Side-chain swaps in a nanobody directed at ribonuclease VapC

The target was ribonuclease VapC from Verrucomicrobiales, possibly a single domain of the protein.

Target sequence: MSQAVTHVLDTSALLAHYLEEPGFDLVETLTADPQNHVCISSVTWLEFRVRLEQLVADAATKSRTLDIYRALLGEGIPVNDAISNRALLLRQSSQGRLPNMDALIAATAAEHGAILVHRDPHMAGIPTTVVAQLVLPDK

Starting nanobody, numbered sequentially rather than by an antibody scheme: QVQLQESGGGLVQPGGSLRLSCAASGSVSMSGAVGWYRQAPGKQREPVAISFNEANLVYAEPVKGRFTISRDNAQNKVYLQMNSLKPEDTAVYYCWLLLRRTLEFSWGQGTQVTVSS

The predicted pose of the binder on its target:
């Protein structure tokens, strides 16, 4: 039985959890609550894997880290045409520049009626009336 | 520096139970992310149970409702209670600890679990 997505983590929120940065406890609380369905975009999986290559040299450690987070978060939500179209609208609504990858992640949250969890100034420029947001504390 | 040692494996009949134990030595606490992997003959290692903290527990689909991960902070140990065991649970079970300061994993030597009539 599928559960409606309640939260979408941006890469900044996923890294806050992995690196135990400020915001770690908030992400832990979200993922531990059985009433929540916390997901990421397929785009976030790419960004996390790129960052992992920068942080960790050992191949086995990288693979096991990905296994652990796959178990916690499941498959990434694929980008389809609806999400792509929504991303354009979010770019048009944003106060300031919104890079395409950030727009796709935010659009994933918007399309699912989910809360976008992040610590990204570009995403903060999106009106909360267009996508609900939970902003993590600064590093 | 951190050494992990599993125990509690053995031969058990289908439907039986086992309790695996993992002890950490040295000055490092098992207060962070810990878990269990298993590897069956001819298969890749797969996650079984993960504890990100005491409240945030994740189980692989085949073991949900049958296995429970738990901790004993006073003894610096992690446990895996395995109930309603099936032949497909036969594997070597490894505990692990993620060392968040270095982003490295520490592993145990493994303990064999065999479920057979």
């Amino acid at each position: 039985m599928s559960q409606a997505v309640t939260h979408v983590l941006d890469t900044s929120a996923l890294l806050a959890h992995y690196l135990e940065e400020p915001g770690f406890d908030l992400v832990e609380t979200l993922t531990a609550d059985p009433q929540n369905h916390v997901c990421i975009s397929s785009v976030t999986w790419l960004e996390f894997r790129v960052r992992l290559e920068q942080l960790v040299a050992d191949a086995a450690t990288k693979s096991r880290t990905l296994d652990i987070y796959r178990a916690l978060l499941g498959e990434g939500i694929p980008v389809n045409d609806a999400i792509s179209n929504r991303a354009l609208l979010l770019r048009q609504s944003s106060q300031g520049r919104l890079p395409n990858m950030d727009a796709l992640i935010a659009a994933t949250a918007a399309e699912h009626g989910a809360i976008l969890v992040h610590r990204d100034p570009h995403m903060a420029g999106i009106p909360t009336t267009v996508v609900a947001q939970l902003v993590l504390p600064d590093k | 520096q951190v050494q992990l040692q599993e125990s509690g494996g053995g031969l058990v009949q289908p439907g039986g139970s086992l309790r695996l134990s993992c002890a950490a030595s040295g000055s490092v606490s098992m207060s962070g992310a810990v878990g269990w992997y298993r590897q069956a003959p001819g298969k890749q290692r797969e996650p079984v149970a993960i504890s990100f903290n005491e409240a945030n527990l994740v189980y692989a689909e085949p073991v949900k409702g049958r296995f429970t991960i738990s901790r004993d902070n006073a003894q610096n140990k992690v446990y895996l209670q395995m109930n309603s065991l099936k032949p497909e649970d036969t594997a070597v079970y490894y505990c692990w600890l993620l060392l968040r300061r270095t982003l490295e994993f520490s592993w145990g030597q493994g303990t064999q679990v065999t479920v057979s009539s």

All structures and binding outcomes described here were computed, and none was measured in an experiment.

The first candidate, F105A in CDR3 of the nanobody, was predicted to impair binding. The phenylalanine had lain against T61, R64, T65 and I68 on a target helix, and with alanine the complex could not be modelled reliably. A methyl group probably covered too little of the surface that the ring had spanned. The starting design remained the parent sequence.

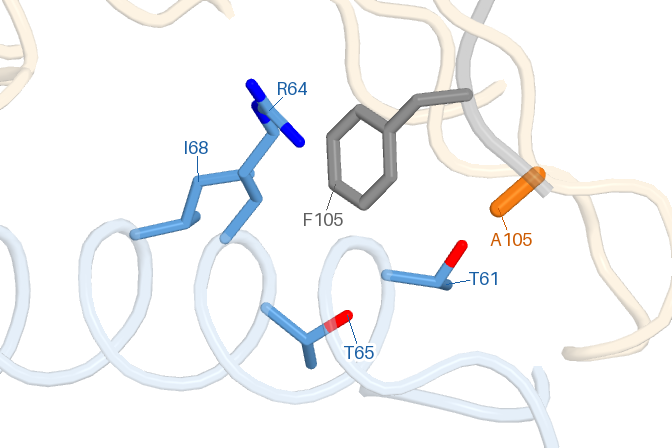
F105A beside target T61, R64, T65 and I68, with the old side chain gray, the new one orange and target residues blue. Only one of the repeated predictions is pictured each time, with dashes for its possible hydrogen bonds; only those that persist from model to model count as bonds in the text.

A33L/L98F, in CDR1 and CDR3 respectively, gave a large predicted gain. Neither original residue had kept steady contact with the target. Now L33 grazed target I68, F98 packed against target Y18, and the nanobody's R100 gained a hydrogen bond to the Y18 backbone. These additions apparently outweighed the loss of a hydrogen bond from nanobody N56 to target E28 and of packing between nanobody V58 and target L72. The pairing of aromatic rings was chemically attractive, although this candidate could not apportion credit between the swaps. Both entered the parent sequence.

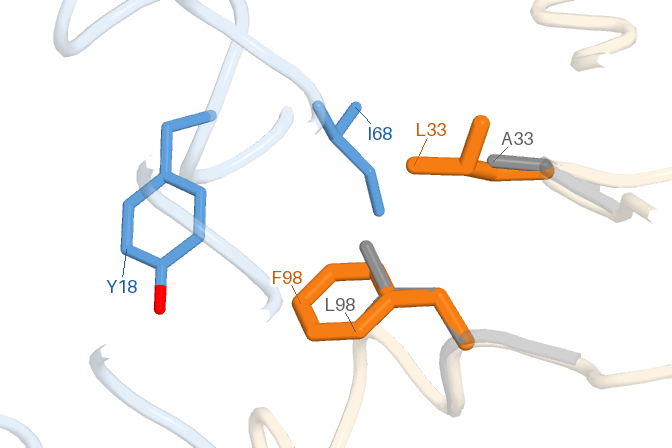
A33L/L98F with target Y18 and I68.

With W96Q in CDR3, predicted affinity was lower. Tryptophan had rested on target I68, whereas glutamine lay against target R64, and nanobody N53 picked up packing with target E28. The smaller, polar amide was presumably a poor substitute for an indole ring beside the nonpolar isoleucine. W96 was retained.

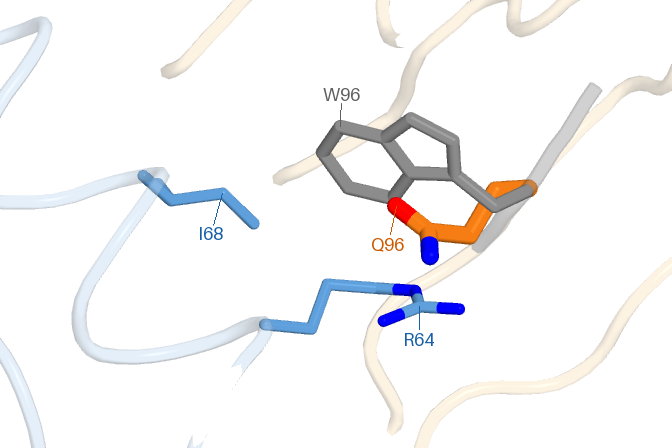
W96Q with target R64 and I68.

R100Y, also in CDR3, left predicted binding about the same. Arginine had hydrogen-bonded to the backbone of target H17 and Y18 while packing on E20 and F24. Tyrosine gave up those bonds and packed on Y18, E20 and F24. Neither the positive charge nor its backbone bonds therefore seemed essential, but the parent sequence kept R100.

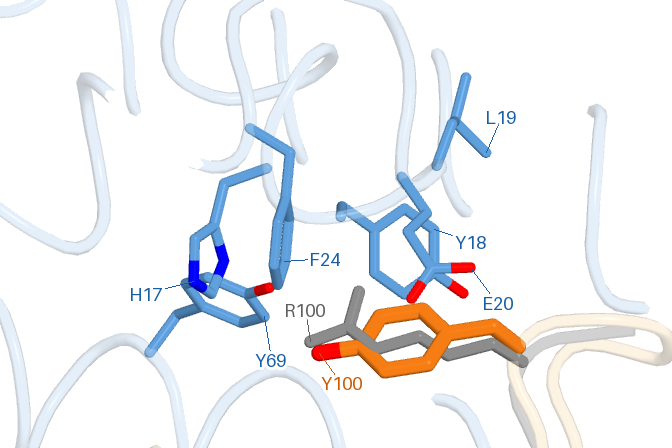
R100Y among target H17, Y18, E20 and F24.

The candidate carrying L33W/L103P, in CDR1 and CDR3, was much less likely to bind, by the model. W33 reached target H17, I68, Y69 and L72, far more than leucine had, and nanobody F52 and F98 also gained packing. However, P103 touched only Y18 of the target patch Y18, L19 and V56 that L103 had covered, and nanobody R100 lost its hold on F24 and the Y18 backbone. Proline may have distorted the loop, or tryptophan may have crowded the interface. Despite the added contacts, neither swap was kept.

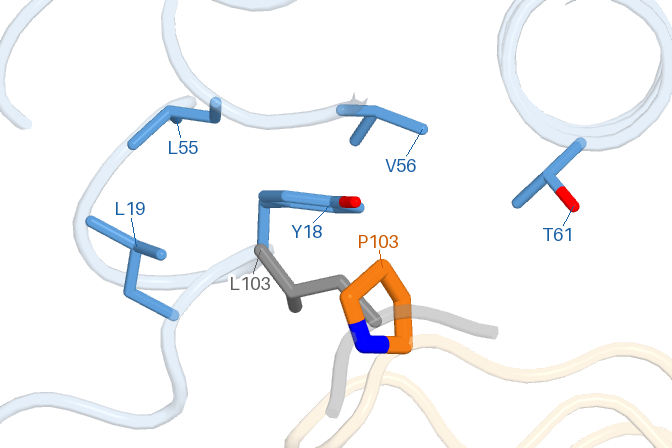
The L103P swap near target Y18, L19 and V56.

F98S in CDR3 brought a large predicted loss and was discarded. The ring that had packed on target Y18 gave way to a small polar group, and no dependable binding arrangement emerged. Because this swap was made alone, it suggested that the interface relied heavily on the side chain at position 98.

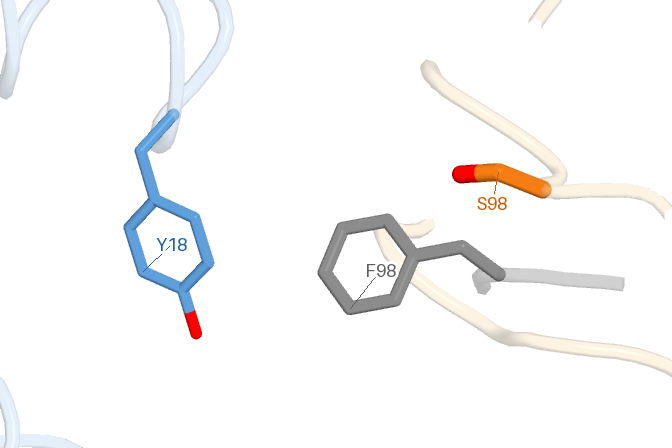
F98S beside target Y18.

The CDR3 pair W96Q/L103M was predicted to impair binding severely. In the parent sequence, W96 covered target I68 and L103 covered target Y18, L19 and V56; with both replaced, the nanobody could not be placed with confidence. The drop exceeded that for W96Q alone, suggesting that methionine added to the damage. The parent sequence stood.

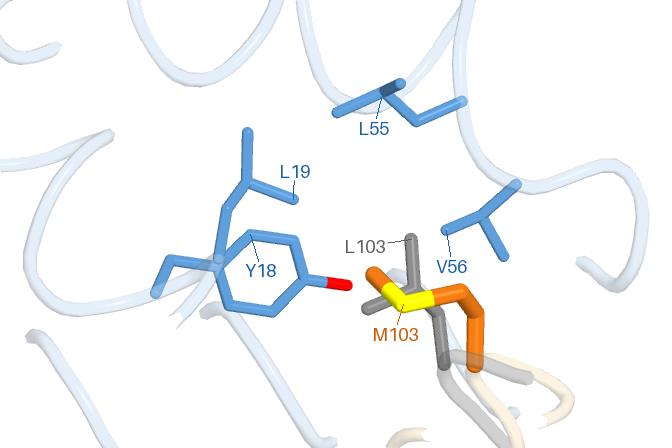
The L103M swap near target Y18, L19, L55 and V56.

For F98I in CDR3, predicted affinity was far lower. Isoleucine packed on target T65 and I68 instead of Y18. Nanobody R100 also lost its bonds to the H17 and Y18 backbone, forming a salt bridge with target E28 instead. Hydrophobicity alone evidently did not suffice: the flat ring seemed necessary to engage Y18 and perhaps to position the surrounding loop. F98 stayed.

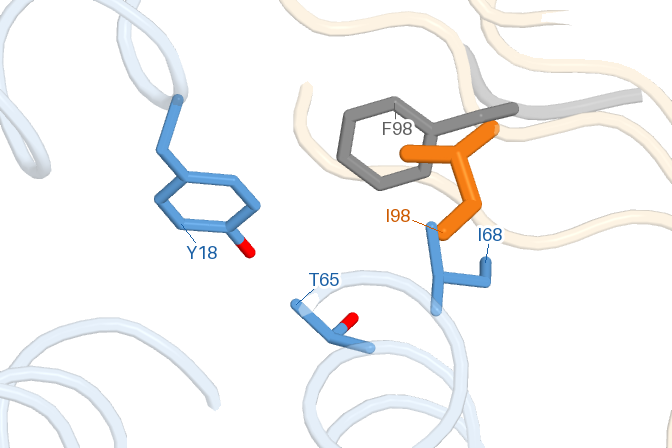
F98I with target Y18, T65 and I68.

L99N, at the neighboring CDR3 position, was predicted to improve binding. Neither leucine nor asparagine made steady contact with the target, so direct contacts did not explain the result. A hydrogen bond from framework Y37 to target D67, also seen in the starting design, reappeared, hinting at an indirect effect on how the nanobody sat. N99 joined the parent sequence.

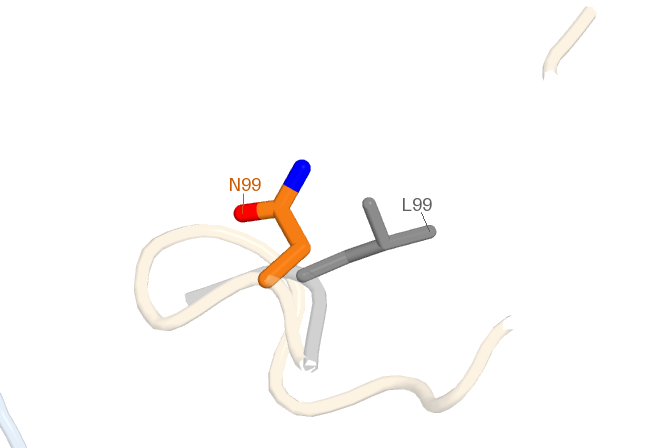
L99N, with no target residue near enough to be drawn.

N53S in CDR2 raised predicted affinity. Serine preserved the hydrogen bond that asparagine had made to target E28, while nanobody N56 regained its own bond to E28 and packed against it. The bond between framework Y37 and target D67 disappeared, so it was apparently dispensable. The shorter serine may have left room for both CDR2 donors to reach the carboxylate. This swap was carried forward.

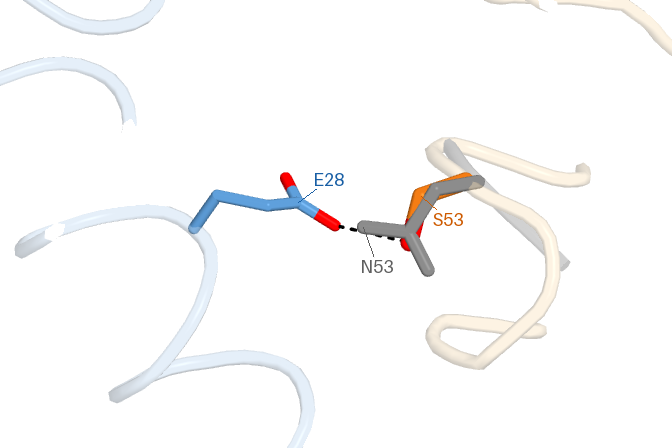
N53S beside target E28.

R100S in CDR3 was predicted to be harmless, though no better than the parent sequence. Serine surrendered the arginine's bonds to the target H17 and Y18 backbone and its packing on F24. It hydrogen-bonded to and packed against E20, in a target loop, while nanobody L103 additionally reached target L55. As with tyrosine, different contacts seemed able to compensate. The swap was not adopted.

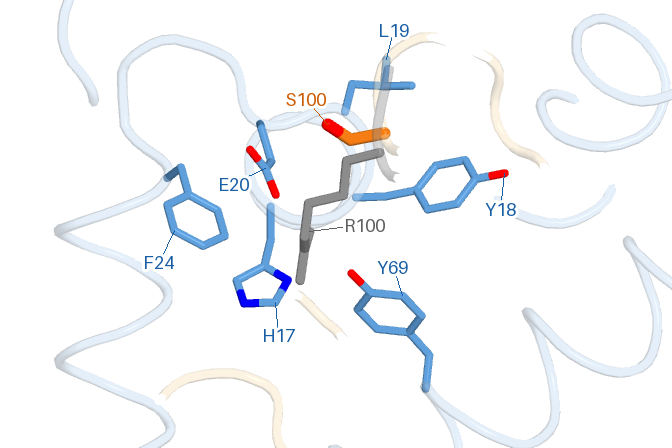
R100S among target H17, Y18, E20 and F24.

L103Y/F105Y, both in CDR3, was predicted to be very harmful. Y105 retained the phenylalanine's packing on target T61, R64 and I68 and added a hydrogen bond to T65. Y103 still touched target L19 and V56 but no longer Y18, and nanobody R100 exchanged its H17 backbone bond for a salt bridge with target E20. Tyrosine may have been too bulky for the leucine's site, but the effects of the swaps could not be separated. Both were rejected.

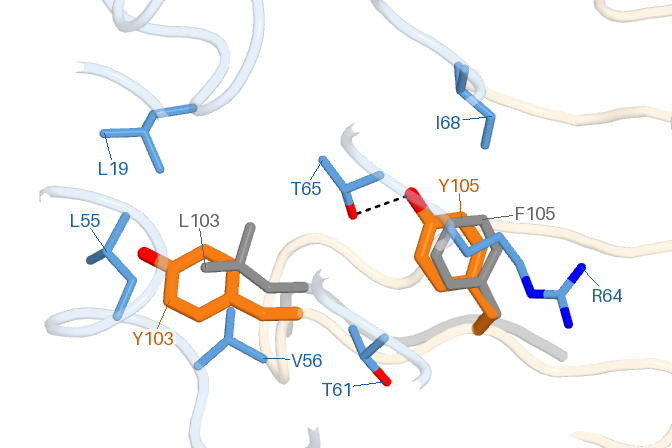
L103Y/F105Y with target L19, V56, T61, R64, T65 and I68.

Predicted affinity fell steeply with F52Y/F98A, in CDR2 and CDR3. Like phenylalanine, Y52 packed on target H17, I68 and L72, and it added hydrogen bonds to the backbone of I68 and L72. A98, in contrast, lost the packing on target Y18 and found no steady partner. Given the results with serine and isoleucine, removal of the F98 ring was the likelier cause, leaving the value of Y52 unresolved. The parent sequence was unchanged.

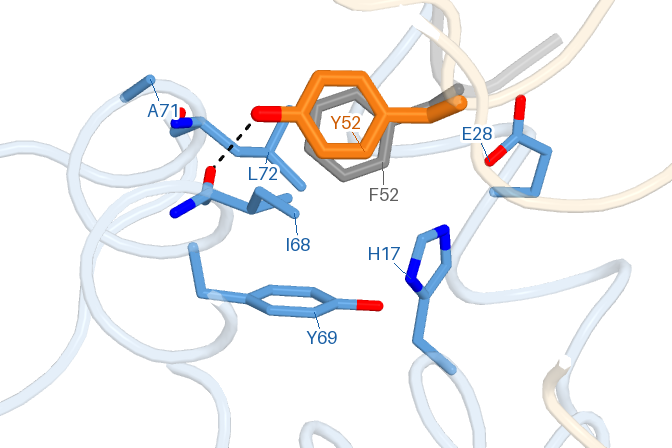
The F52Y swap near target H17, I68 and L72.

N56T/L103S, in CDR2 and CDR3, made the nanobody far less likely to bind, by the model. T56 preserved the asparagine's hydrogen bonds to target E28 and T31 and added one to the A32 backbone. S103 only brushed target Y18 and T61, abandoning L19 and V56, and nanobody R100 again traded its H17 bond for an E20 salt bridge. Uncovering the hydrophobic patch was a plausible cause, although threonine was not tested alone. Neither swap was retained.

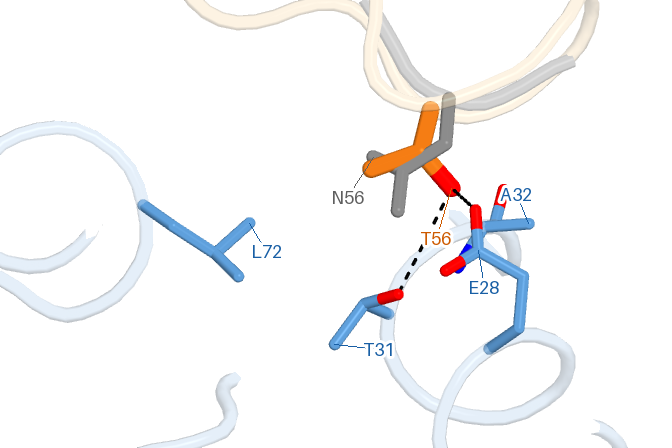
The N56T swap near target E28, T31 and A32.

The adjacent CDR2 swaps A55V/N56F produced a large predicted loss. Alanine had just touched target A32, and valine made no steady contact. F56 packed on target T31, A32 and L72 but could not supply the asparagine's hydrogen bonds to E28 and T31. Nanobody S53 also lost its bond to E28, and nanobody V58 its packing on L72. New salt bridges from nanobody R100 to target E20 and E28 did not compensate. The pair probably disrupted the polar contacts of CDR2, and it was set aside.

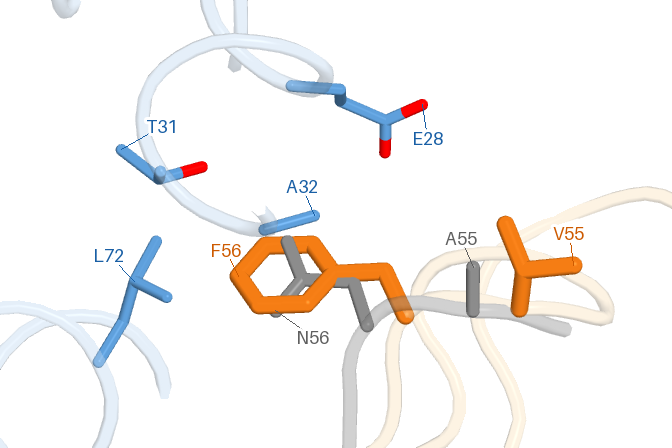
A55V/N56F with target E28, T31, A32 and L72.

N56S alone, in CDR2, was predicted to impair binding. Serine kept the packing on target A32 but lost the hydrogen bonds to E28 and T31, along with the packing on E28. Since threonine had formed those bonds, a hydroxyl was not unsuitable in itself; serine may have lacked the bulk to hold it in position. The parent sequence kept N56.

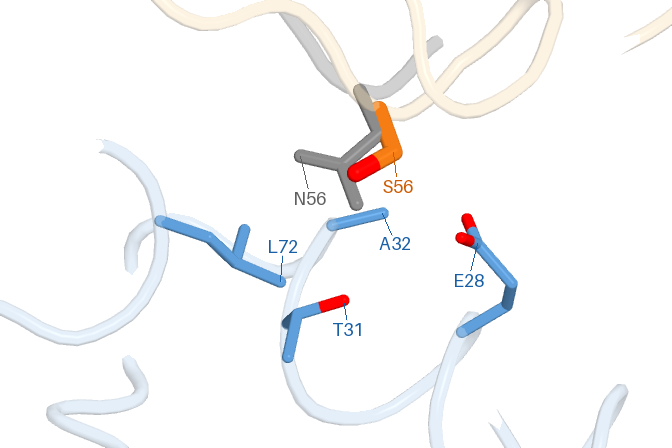
N56S with target E28, T31 and A32.

L103M alone, in CDR3, lowered predicted affinity and was not kept. Methionine packed only on target Y18, whereas leucine had also covered L19 and V56. Although both side chains are nonpolar, the branched leucine appeared to fit this patch better than the flexible, unbranched methionine.

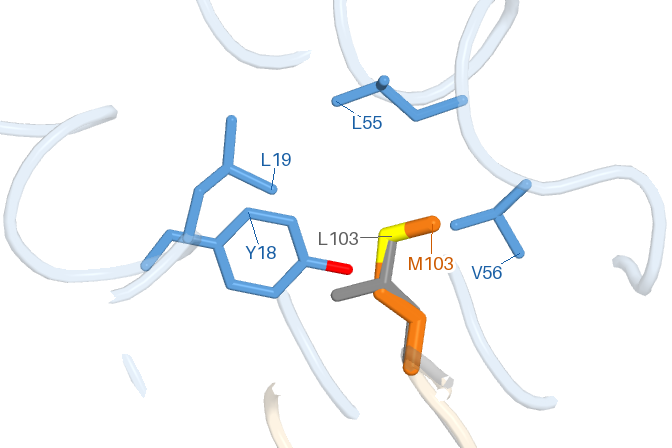
L103M with target Y18, L19, L55 and V56.

The best design overall thus carried A33L/N53S/L98F/L99N. Its interface was modelled with confidence, and its predicted affinity was far higher than that of the starting nanobody.

Final sequence: QVQLQESGGGLVQPGGSLRLSCAASGSVSMSGLVGWYRQAPGKQREPVAISFSEANLVYAEPVKGRFTISRDNAQNKVYLQMNSLKPEDTAVYYCWLFNRRTLEFSWGQGTQVTVSS

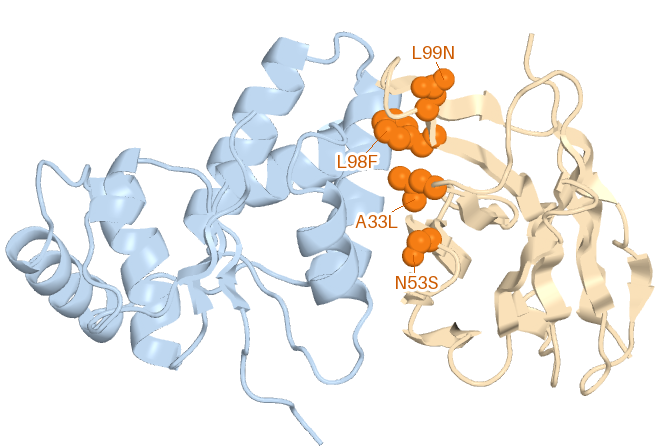
The final complex, with the target pale blue, the nanobody pale orange and side chains that differ from the start shown as orange spheres.

Taken together, the predictions favored a nanobody that covered two largely hydrophobic areas of VapC. Around target Y18, L19 and V56, they favored phenylalanine at nanobody position 98 and leucine at 103. Along the target helix bearing T61, R64 and I68, they favored the large rings of W96 and F105, with nanobody I50, F52 and V58 extending the coverage over I68, A71 and L72. Target E28 and T31 were best served by well-placed hydrogen-bonding groups, serine at nanobody position 53 and asparagine at 56. Asparagine was also preferred to leucine at 99, without contacting the target, while position 100 tolerated arginine, tyrosine or serine. The predictions argued against removing the rings at 96, 98 or 105, replacing L103, or giving up the CDR2 bonds to E28 and T31, and extra hydrogen bonds or salt bridges elsewhere did not make up for such losses.